Student: A methionine on a loop near the end of Thioesterase-3 lies in the site this minibinder faces. Here are both chains.

Bacterial target: MDYLTEIKVRGYHADFYGHVNNARYLEFFEEDRWAQLESKIDLEQWARSGRVFLVVNINVNYRKAVGVGEHLLVSTVLEKVGNKSAVLRQEIVLKQSREVVADALVTFVVRDASGRAMVMEGELLADLGKIGMAADGS

Starting binder: NKLKNFKFDDLKKFPGLQKILKILKDLDEISDEEEKELKKAADKLFAEIEKELGVKFTEEEKDKIYKRFRNGAKDKSNIKFGLIQLYNILQEKQ

Co-folded model of the target and the binder:
Amino acid sequence: MDYLTEIKVRGYHADFYGHVNNARYLEFFEEDRWAQLESKIDLEQWARSGRVFLVVNINVNYRKAVGVGEHLLVSTVLEKVGNKSAVLRQEIVLKQSREVVADALVTFVVRDASGRAMVMEGELLADLGKIGMAADGS
Amino acid sequence: NKLKNFKFDDLKKFPGLQKILKILKDLDEISDEEEKELKKAADKLFAEIEKELGVKFTEEEKDKIYKRFRNGAKDKSNIKFGLIQLYNILQEKQ
Repeated sequence: MDYLTEIKVRGYHADFYGHVNNARYLEFFEEDRWAQLESKIDLEQWARSGRVFLVVNINVNYRKAVGVGEHLLVSTVLEKVGNKSAVLRQEIVLKQSREVVADALVTFVVRDASGRAMVMEGELLADLGKIGMAADGS
Repeated sequence: NKLKNFKFDDLKKFPGLQKILKILKDLDEISDEEEKELKKAADKLFAEIEKELGVKFTEEEKDKIYKRFRNGAKDKSNIKFGLIQLYNILQEKQ
């Protein structure tokens, strides 16, 4: 798997205990979501048509504490697609060992120029499919 | 050429896909008989696309796409994933 997002953990990421603060993991997840969208979807065209990608819920599991100087890789796949919302599965792993340090389910909608959530079909569904899909039955 | 101009929404024109979607619409679980009908519809779909677009699916590709649609009985996201997978495979053949 080719990763789009690598984070070197710096001192300002760490909390009082010398480990990455939980809120920082949310920022790392967000970095990769934008990297996926920017590299795979014509976001300038989306902006011209008034489409807006909006996160509405994040469920995070923090699995392993990470210290300053570690390198993290972030991944994103499409986990589920509903009628007007979809779910991304995101993982953060240690670059060297590939151990999972955090994972998340991120629920999002895409709003059109009228401000309404779009049905996940047609050209929108084709665009979202460029992100990649979770394995079927893993 | 027809593959170059093929759009995602063009998938709906194939009778085999229409039948797959009809079979899966109201199911929560798939019986052995429904699975036979679904497989027949999927094989029809692959043949229709091969004829219309001048492409050839490998058996591995057909199995991947079919499994996505079959899993759509339990989880309707897999119907949309089947469409995505089918379309992406076709785009890779350009």

How do they meet?

Tutor: All structures and binding effects here are predictions from modelled interfaces, not measurements. That methionine, the target's M133, touches binder F81 and I84. Binder F8, K80 and I84 gather around target L125, on a helix, while binder F81 also lies along the target strand from L78 to V81. Each variant is built on the best design so far, the template, and compared with it.

Student: Is binding diminished in the variant with F8I and K67R?

Tutor: No, predicted binding is enhanced, and this becomes the template. Binder I8 covers target G122, L125 and A126, as phenylalanine did. K67 only grazed target D136, whereas R67 forms a salt bridge with it. Binder R68 also gains contact with target M133, and binder N88 hydrogen-bonds to the target's G129 backbone. The bridge plausibly helps, though the swaps share the credit.

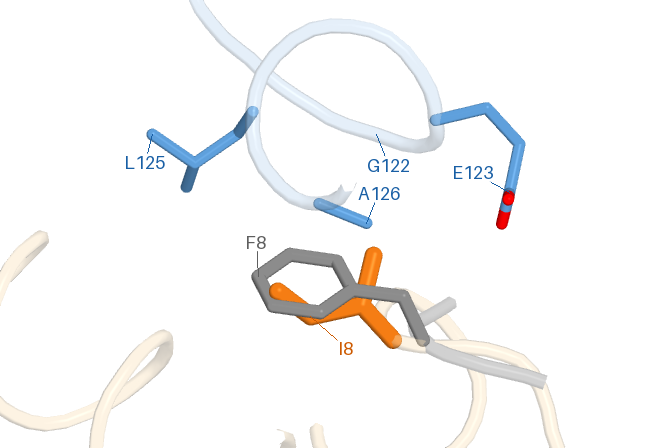
Binder swap F8I beside target G122, L125 and A126, with the old side chain gray, the new one orange and target residues blue. In every panel, a dashed line is a polar contact in that particular model; the text follows the consensus of the predictions, so the two can differ.

Student: How would S77A with Q85L change engagement with the target?

Tutor: It weakens predicted engagement. Both positions are on the binder's last helix and keep their partners, target K80 for A77 and target M133 for L85. Binder R68 loses touch with M133, but the contacts otherwise explain little.

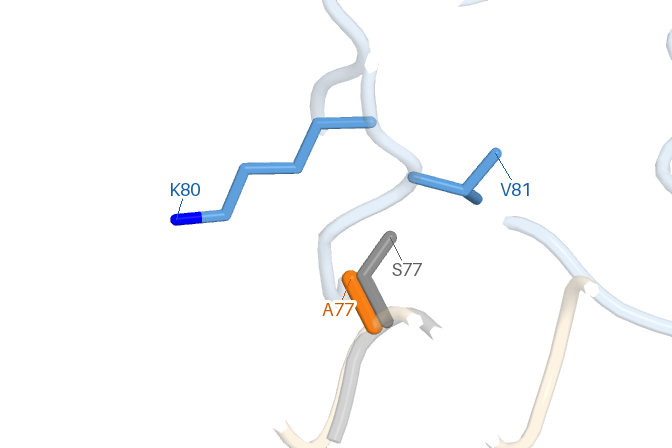
Binder swap S77A near target K80 and V81.

Student: Does binding increase, decrease or stay unchanged with I8V and R67H?

Tutor: The model shows a large decrease. The shorter V8 no longer reaches target L125, and H67 trades the salt bridge to target D136 for contact with S138. Histidine is shorter than arginine and mostly uncharged, so probably a poor substitute. Binder N71 picks up a hydrogen bond to D136, but the links from binder R68 to target M133 and binder N88 to target G129 disappear.

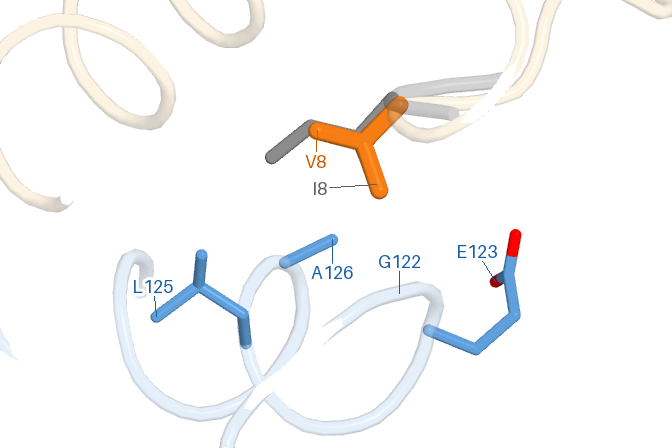
Binder swap I8V facing target G122, L125 and A126.

Student: Would I8M with S77V make the binder worse or better?

Tutor: Neither, by prediction, so the template stays. M8 keeps isoleucine's partners and adds a hydrogen bond from its backbone to target E123, which binder K7 now touches too. V77 rests against target K80, as serine did. Extra contacts need not bring a gain.

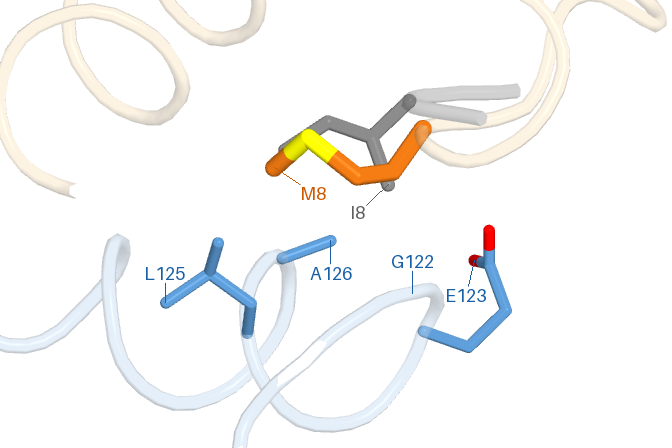
Binder swap I8M with target G122, E123, L125 and A126.

Student: I wonder whether Q85W with N88R makes a weaker binder.

Tutor: Yes, a far weaker one in the model. W85 still meets target M133, and R88 still bonds to the target's G129 backbone. Elsewhere, binder I8 leaves target L125, R67 loses target D136 and R68 loses target M133, although binder K12 and N71 find target E121 and D136, respectively. The larger side chains may shift how the binder sits.

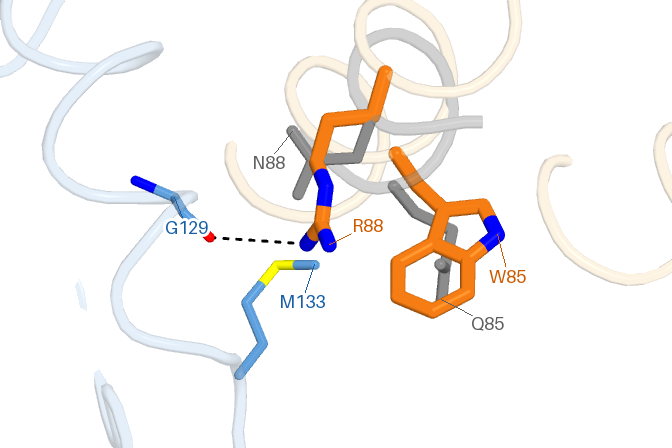
Binder swaps Q85W and N88R beside target G129 and M133.

Student: Could R68L with F81R give a tighter hold?

Tutor: No, a looser hold is predicted. Binder R68 lay against target M133 and D136 and hydrogen-bonded to the A134 backbone; leucine, with no polar tip, just brushes M133. R81 takes over the A134 bond and still touches M133, but abandons the target strand that phenylalanine covered. The bond seems insufficient compensation.

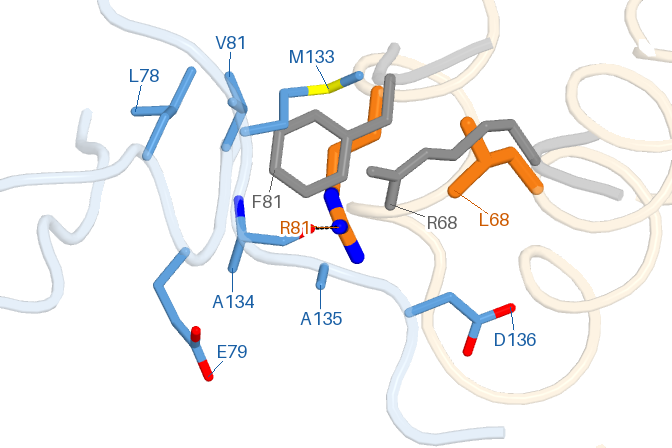
Binder swaps R68L and F81R among target L78, V81, M133, A134 and D136.

Student: Do K80E and Y87F diminish binding?

Tutor: Yes, predicted binding is diminished. The binder's K80 lays its carbon chain against target V81 and L125 and hydrogen-bonds to the backbone of G82 and M120. Glutamate keeps the packing but cannot donate to backbone carbonyls, a likely cost. F87 retains tyrosine's contact with target A126. Binder I8, R67 and R68 also lose target L125, D136 and M133, respectively.

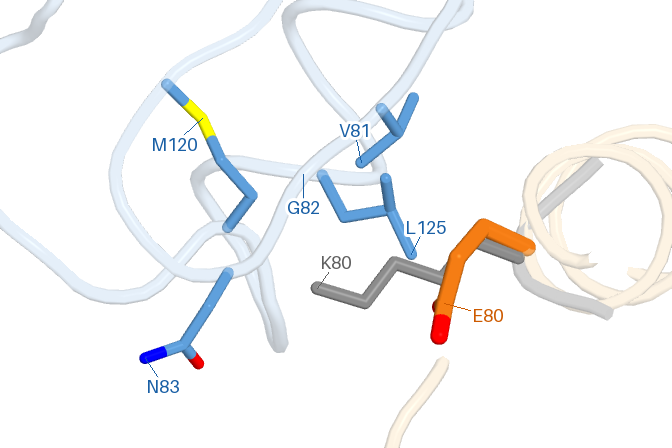
Binder swap K80E near target V81, G82, M120 and L125.

Student: What do K80R and I84F do to engagement?

Tutor: They greatly weaken predicted engagement, and the model finds no reliable placement for the binder. Binder K80's backbone bonds and I84's fit among target L125, G129 and M133 may leave little room for bulkier groups, but there are no dependable new contacts to check that against.

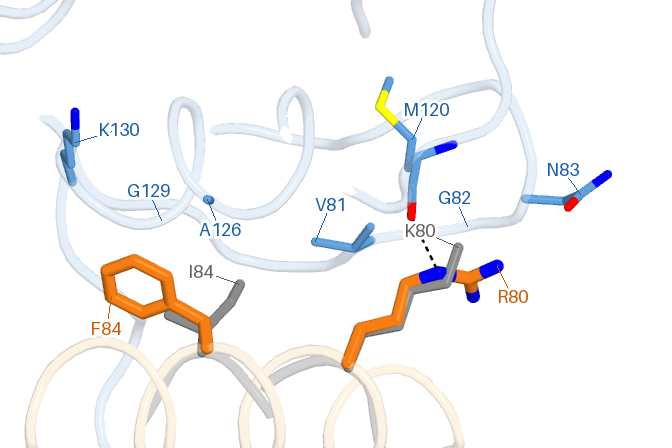
Binder swaps K80R and I84F with target V81, G82, M120 and G129.

Student: How would you classify the effect of I8S with K80M?

Tutor: As a large decrease in predicted binding, again with the binding position uncertain. Serine offers little nonpolar surface to the target helix that I8 covered, and methionine lacks the amine binder K80 presented to target G82 and M120. Either loss could matter.

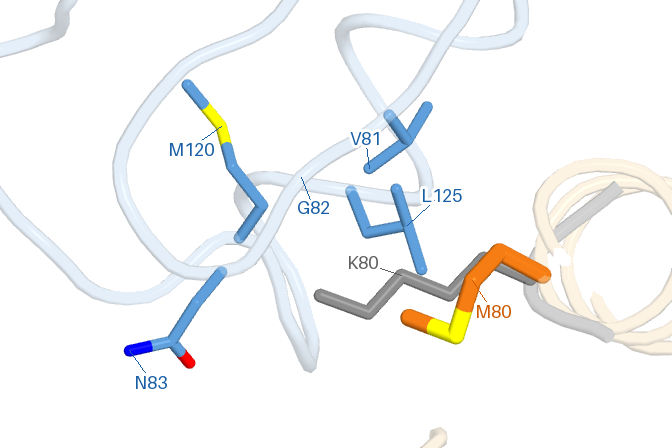
Binder swap K80M near target V81, G82, M120 and L125.

Student: Hypothetically, is the binder better or worse with K7S and R67K?

Tutor: Worse, in the prediction. Binder K7 only skimmed target E123, and serine makes no lasting contact. K67 keeps the positive charge but loses the bridge to target D136, suggesting that arginine's reach and broad tip count. Binder R68 and N88 also lose target M133 and G129, respectively.

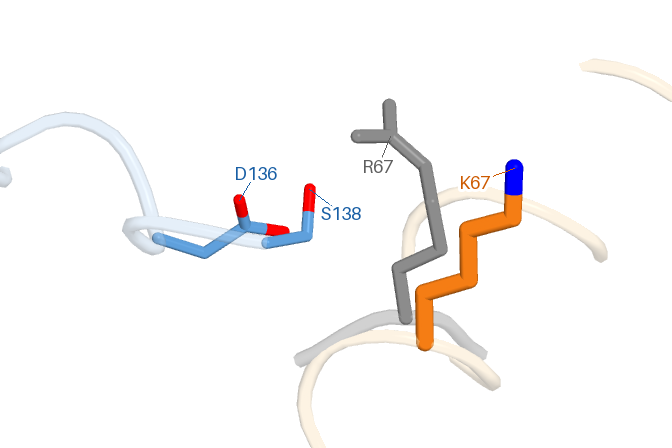
Binder swap R67K beside target D136 and S138.

Student: Can you tell me whether R67H with F81W makes a weaker binder?

Tutor: Yes, its computed binding is much weaker. W81 keeps phenylalanine's partners and extends to target A134. Yet H67 holds nothing steadily, and binder R68 loses target M133, A134 and D136. Tryptophan may crowd out R68, though the other variant with H67 also fares badly without it.

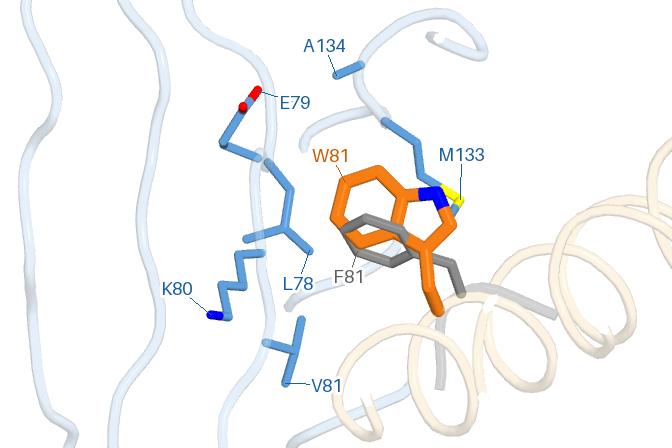
Binder swap F81W between the target's L78 to V81 strand and its M133 and A134.

Student: Might F81Y and Q85M tighten the hold?

Tutor: No, the predicted hold is far looser. Y81 keeps the ring's contacts and adds hydrogen bonds to the backbone of target L78, E79 and K80. However, M85 scarcely reaches target M133, which glutamine lay against, and binder R67 and R68 lose target D136 and M133, respectively. Accommodating the hydroxyl may disturb the neighboring contacts.

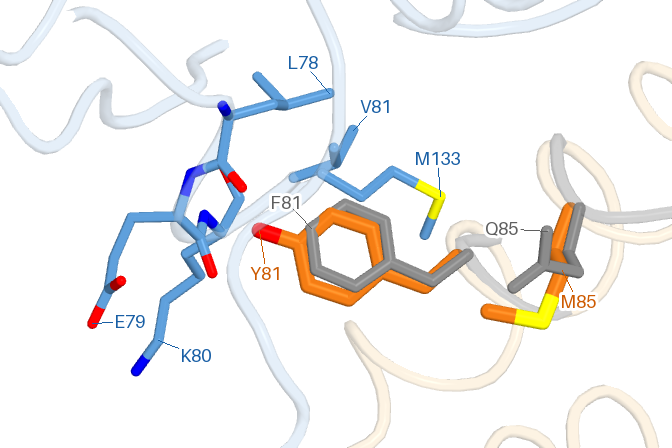
Binder swaps F81Y and Q85M with target L78, E79, K80 and M133.

Student: Is binding diminished by R67Y with R68E?

Tutor: Yes, the model has it diminished. Y67 has no stable partner in place of target D136. E68 only grazes target M133, giving up D136 and the A134 backbone bond. Removing both positive charges and adding a negative one probably suits this acidic spot poorly.

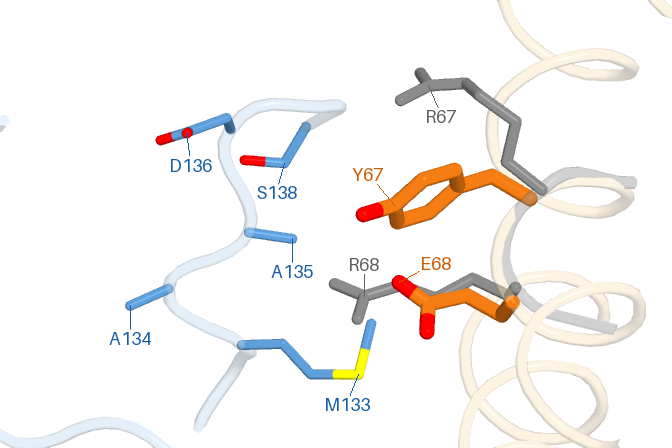
Binder swaps R67Y and R68E near target M133, A134 and D136.

Student: How does engagement change with D9E and F81E?

Tutor: It is predicted to weaken. Binder D9 brushed target G122, and E9 merely brushes E123 as well. E81 hydrogen-bonds to the target's V81 backbone and still touches its K80 and M133, but lets go of L78 and E79. Binder R68 and Q85 both lose M133. A charge seems ill suited to this largely nonpolar patch.

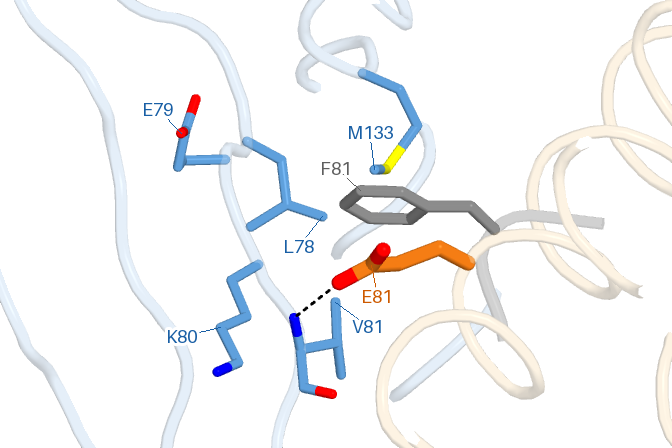
Binder swap F81E with target L78, E79, K80, V81 and M133.

Student: Is binding increased, decreased or unchanged by I49V with F81M?

Tutor: Increased, the model predicts, and this becomes the template. Position 49, on the binder's third helix, has no steady target contact before or after. M81 lies against target L78, E79, K80 and M133, dropping only V81. A flexible nonpolar chain may fit between strand and loop more comfortably than a ring, though I49V could contribute from within the binder.

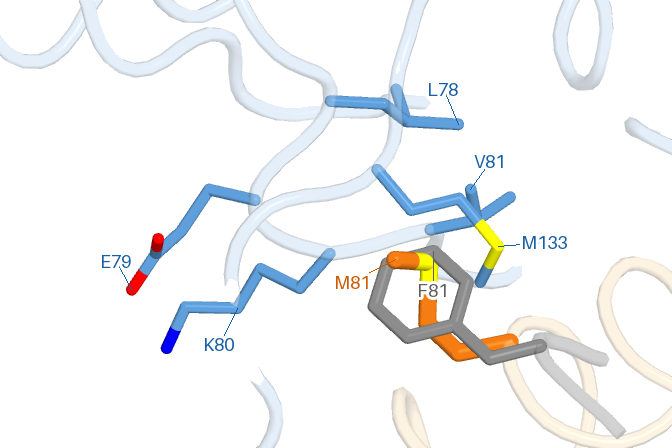
Binder swap F81M between target M133 and the strand from L78 to V81.

Student: Would I8V with L83A be worse or better?

Tutor: Far worse, by prediction. V8 keeps target G122 and L125 but loses A126. Binder L83 rested against L125, which alanine cannot reach. Trimming both side chains probably leaves the target helix poorly covered.

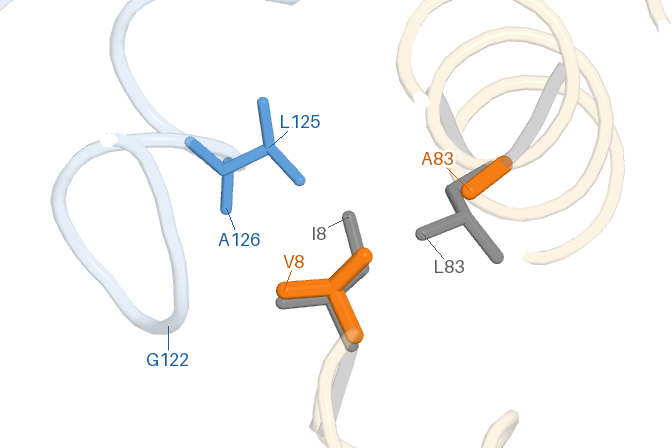
Binder swaps I8V and L83A facing target G122, L125 and A126.

Student: Do K80L and I84V make it a weaker binder?

Tutor: Yes, weaker in the model. L80 touches only target V81, losing L125 and lysine's backbone bonds to G82 and M120. V84 keeps target L125 and M133 but misses G129. Binder M81 gains target V81, while binder L83 slips off L125. Nonpolar bulk apparently does not replace lysine's reach and amine, though valine may share the blame.

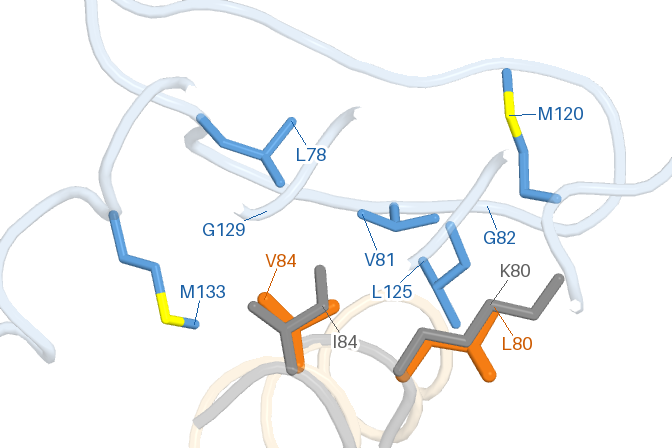
Binder swaps K80L and I84V among target V81, G82, M120, L125 and G129.

Student: Could I84V with Q85L give a tighter hold?

Tutor: No, the computed hold is looser. V84 keeps isoleucine's partners this time, and L85 meets target M133 as glutamine did. Binder M81 gains target V81, but binder R68 loses M133 and L83 loses target L125. R68 also lost M133 in the earlier variant with Q85L, so glutamine may help position it.

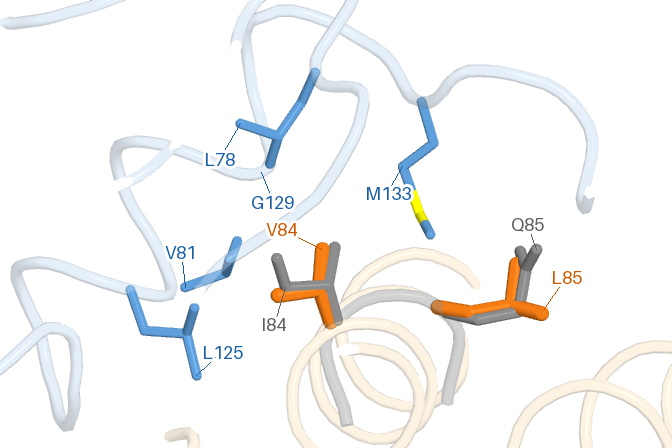
Binder swaps I84V and Q85L near target L125, G129 and M133.

Student: Which design is best overall, and what does this target want?

Tutor: The template carrying F8I, I49V, K67R and F81M. Its predicted binding is far better than the starting design's, and its modelled interface is confident.

Final binder: NKLKNFKIDDLKKFPGLQKILKILKDLDEISDEEEKELKKAADKLFAEVEKELGVKFTEEEKDKIYRRFRNGAKDKSNIKMGLIQLYNILQEKQ

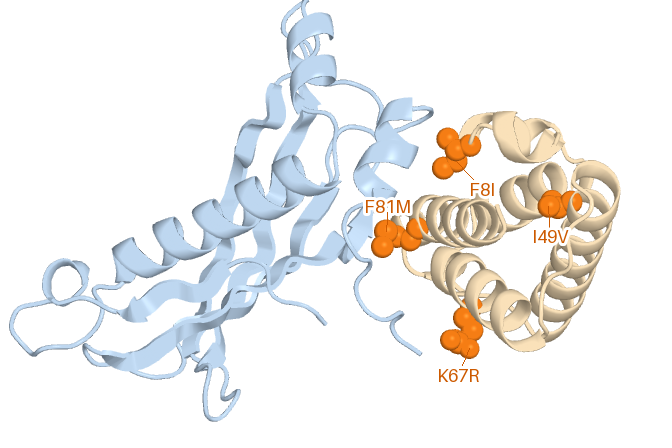
The final complex, with the target pale blue, the binder pale orange and side chains that differ from the start as orange spheres.

Tutor: The predictions favor medium-sized nonpolar side chains around target L125 and M133: isoleucine or perhaps methionine at binder position 8, methionine at 81, leucine at 83 and isoleucine at 84. They favor lysine at binder 80, reaching the backbone of target G82 and M120, and arginines at 67 and 68 for target D136 and the A134 backbone. Binder Q85 and N88 are best kept beside target M133 and G129. At the edges, the final model has salt bridges from binder D75 to target K80 and binder K12 to target E121.

Because the swaps come in pairs, individual blame is uncertain. Still, the predictions argue against shrinking binder positions 8, 83 or 84, replacing its K80 or either arginine, or putting a charge or a larger ring at 81. New hydrogen bonds do not seem worth having when they cost the established contacts around target L125, M133 and D136.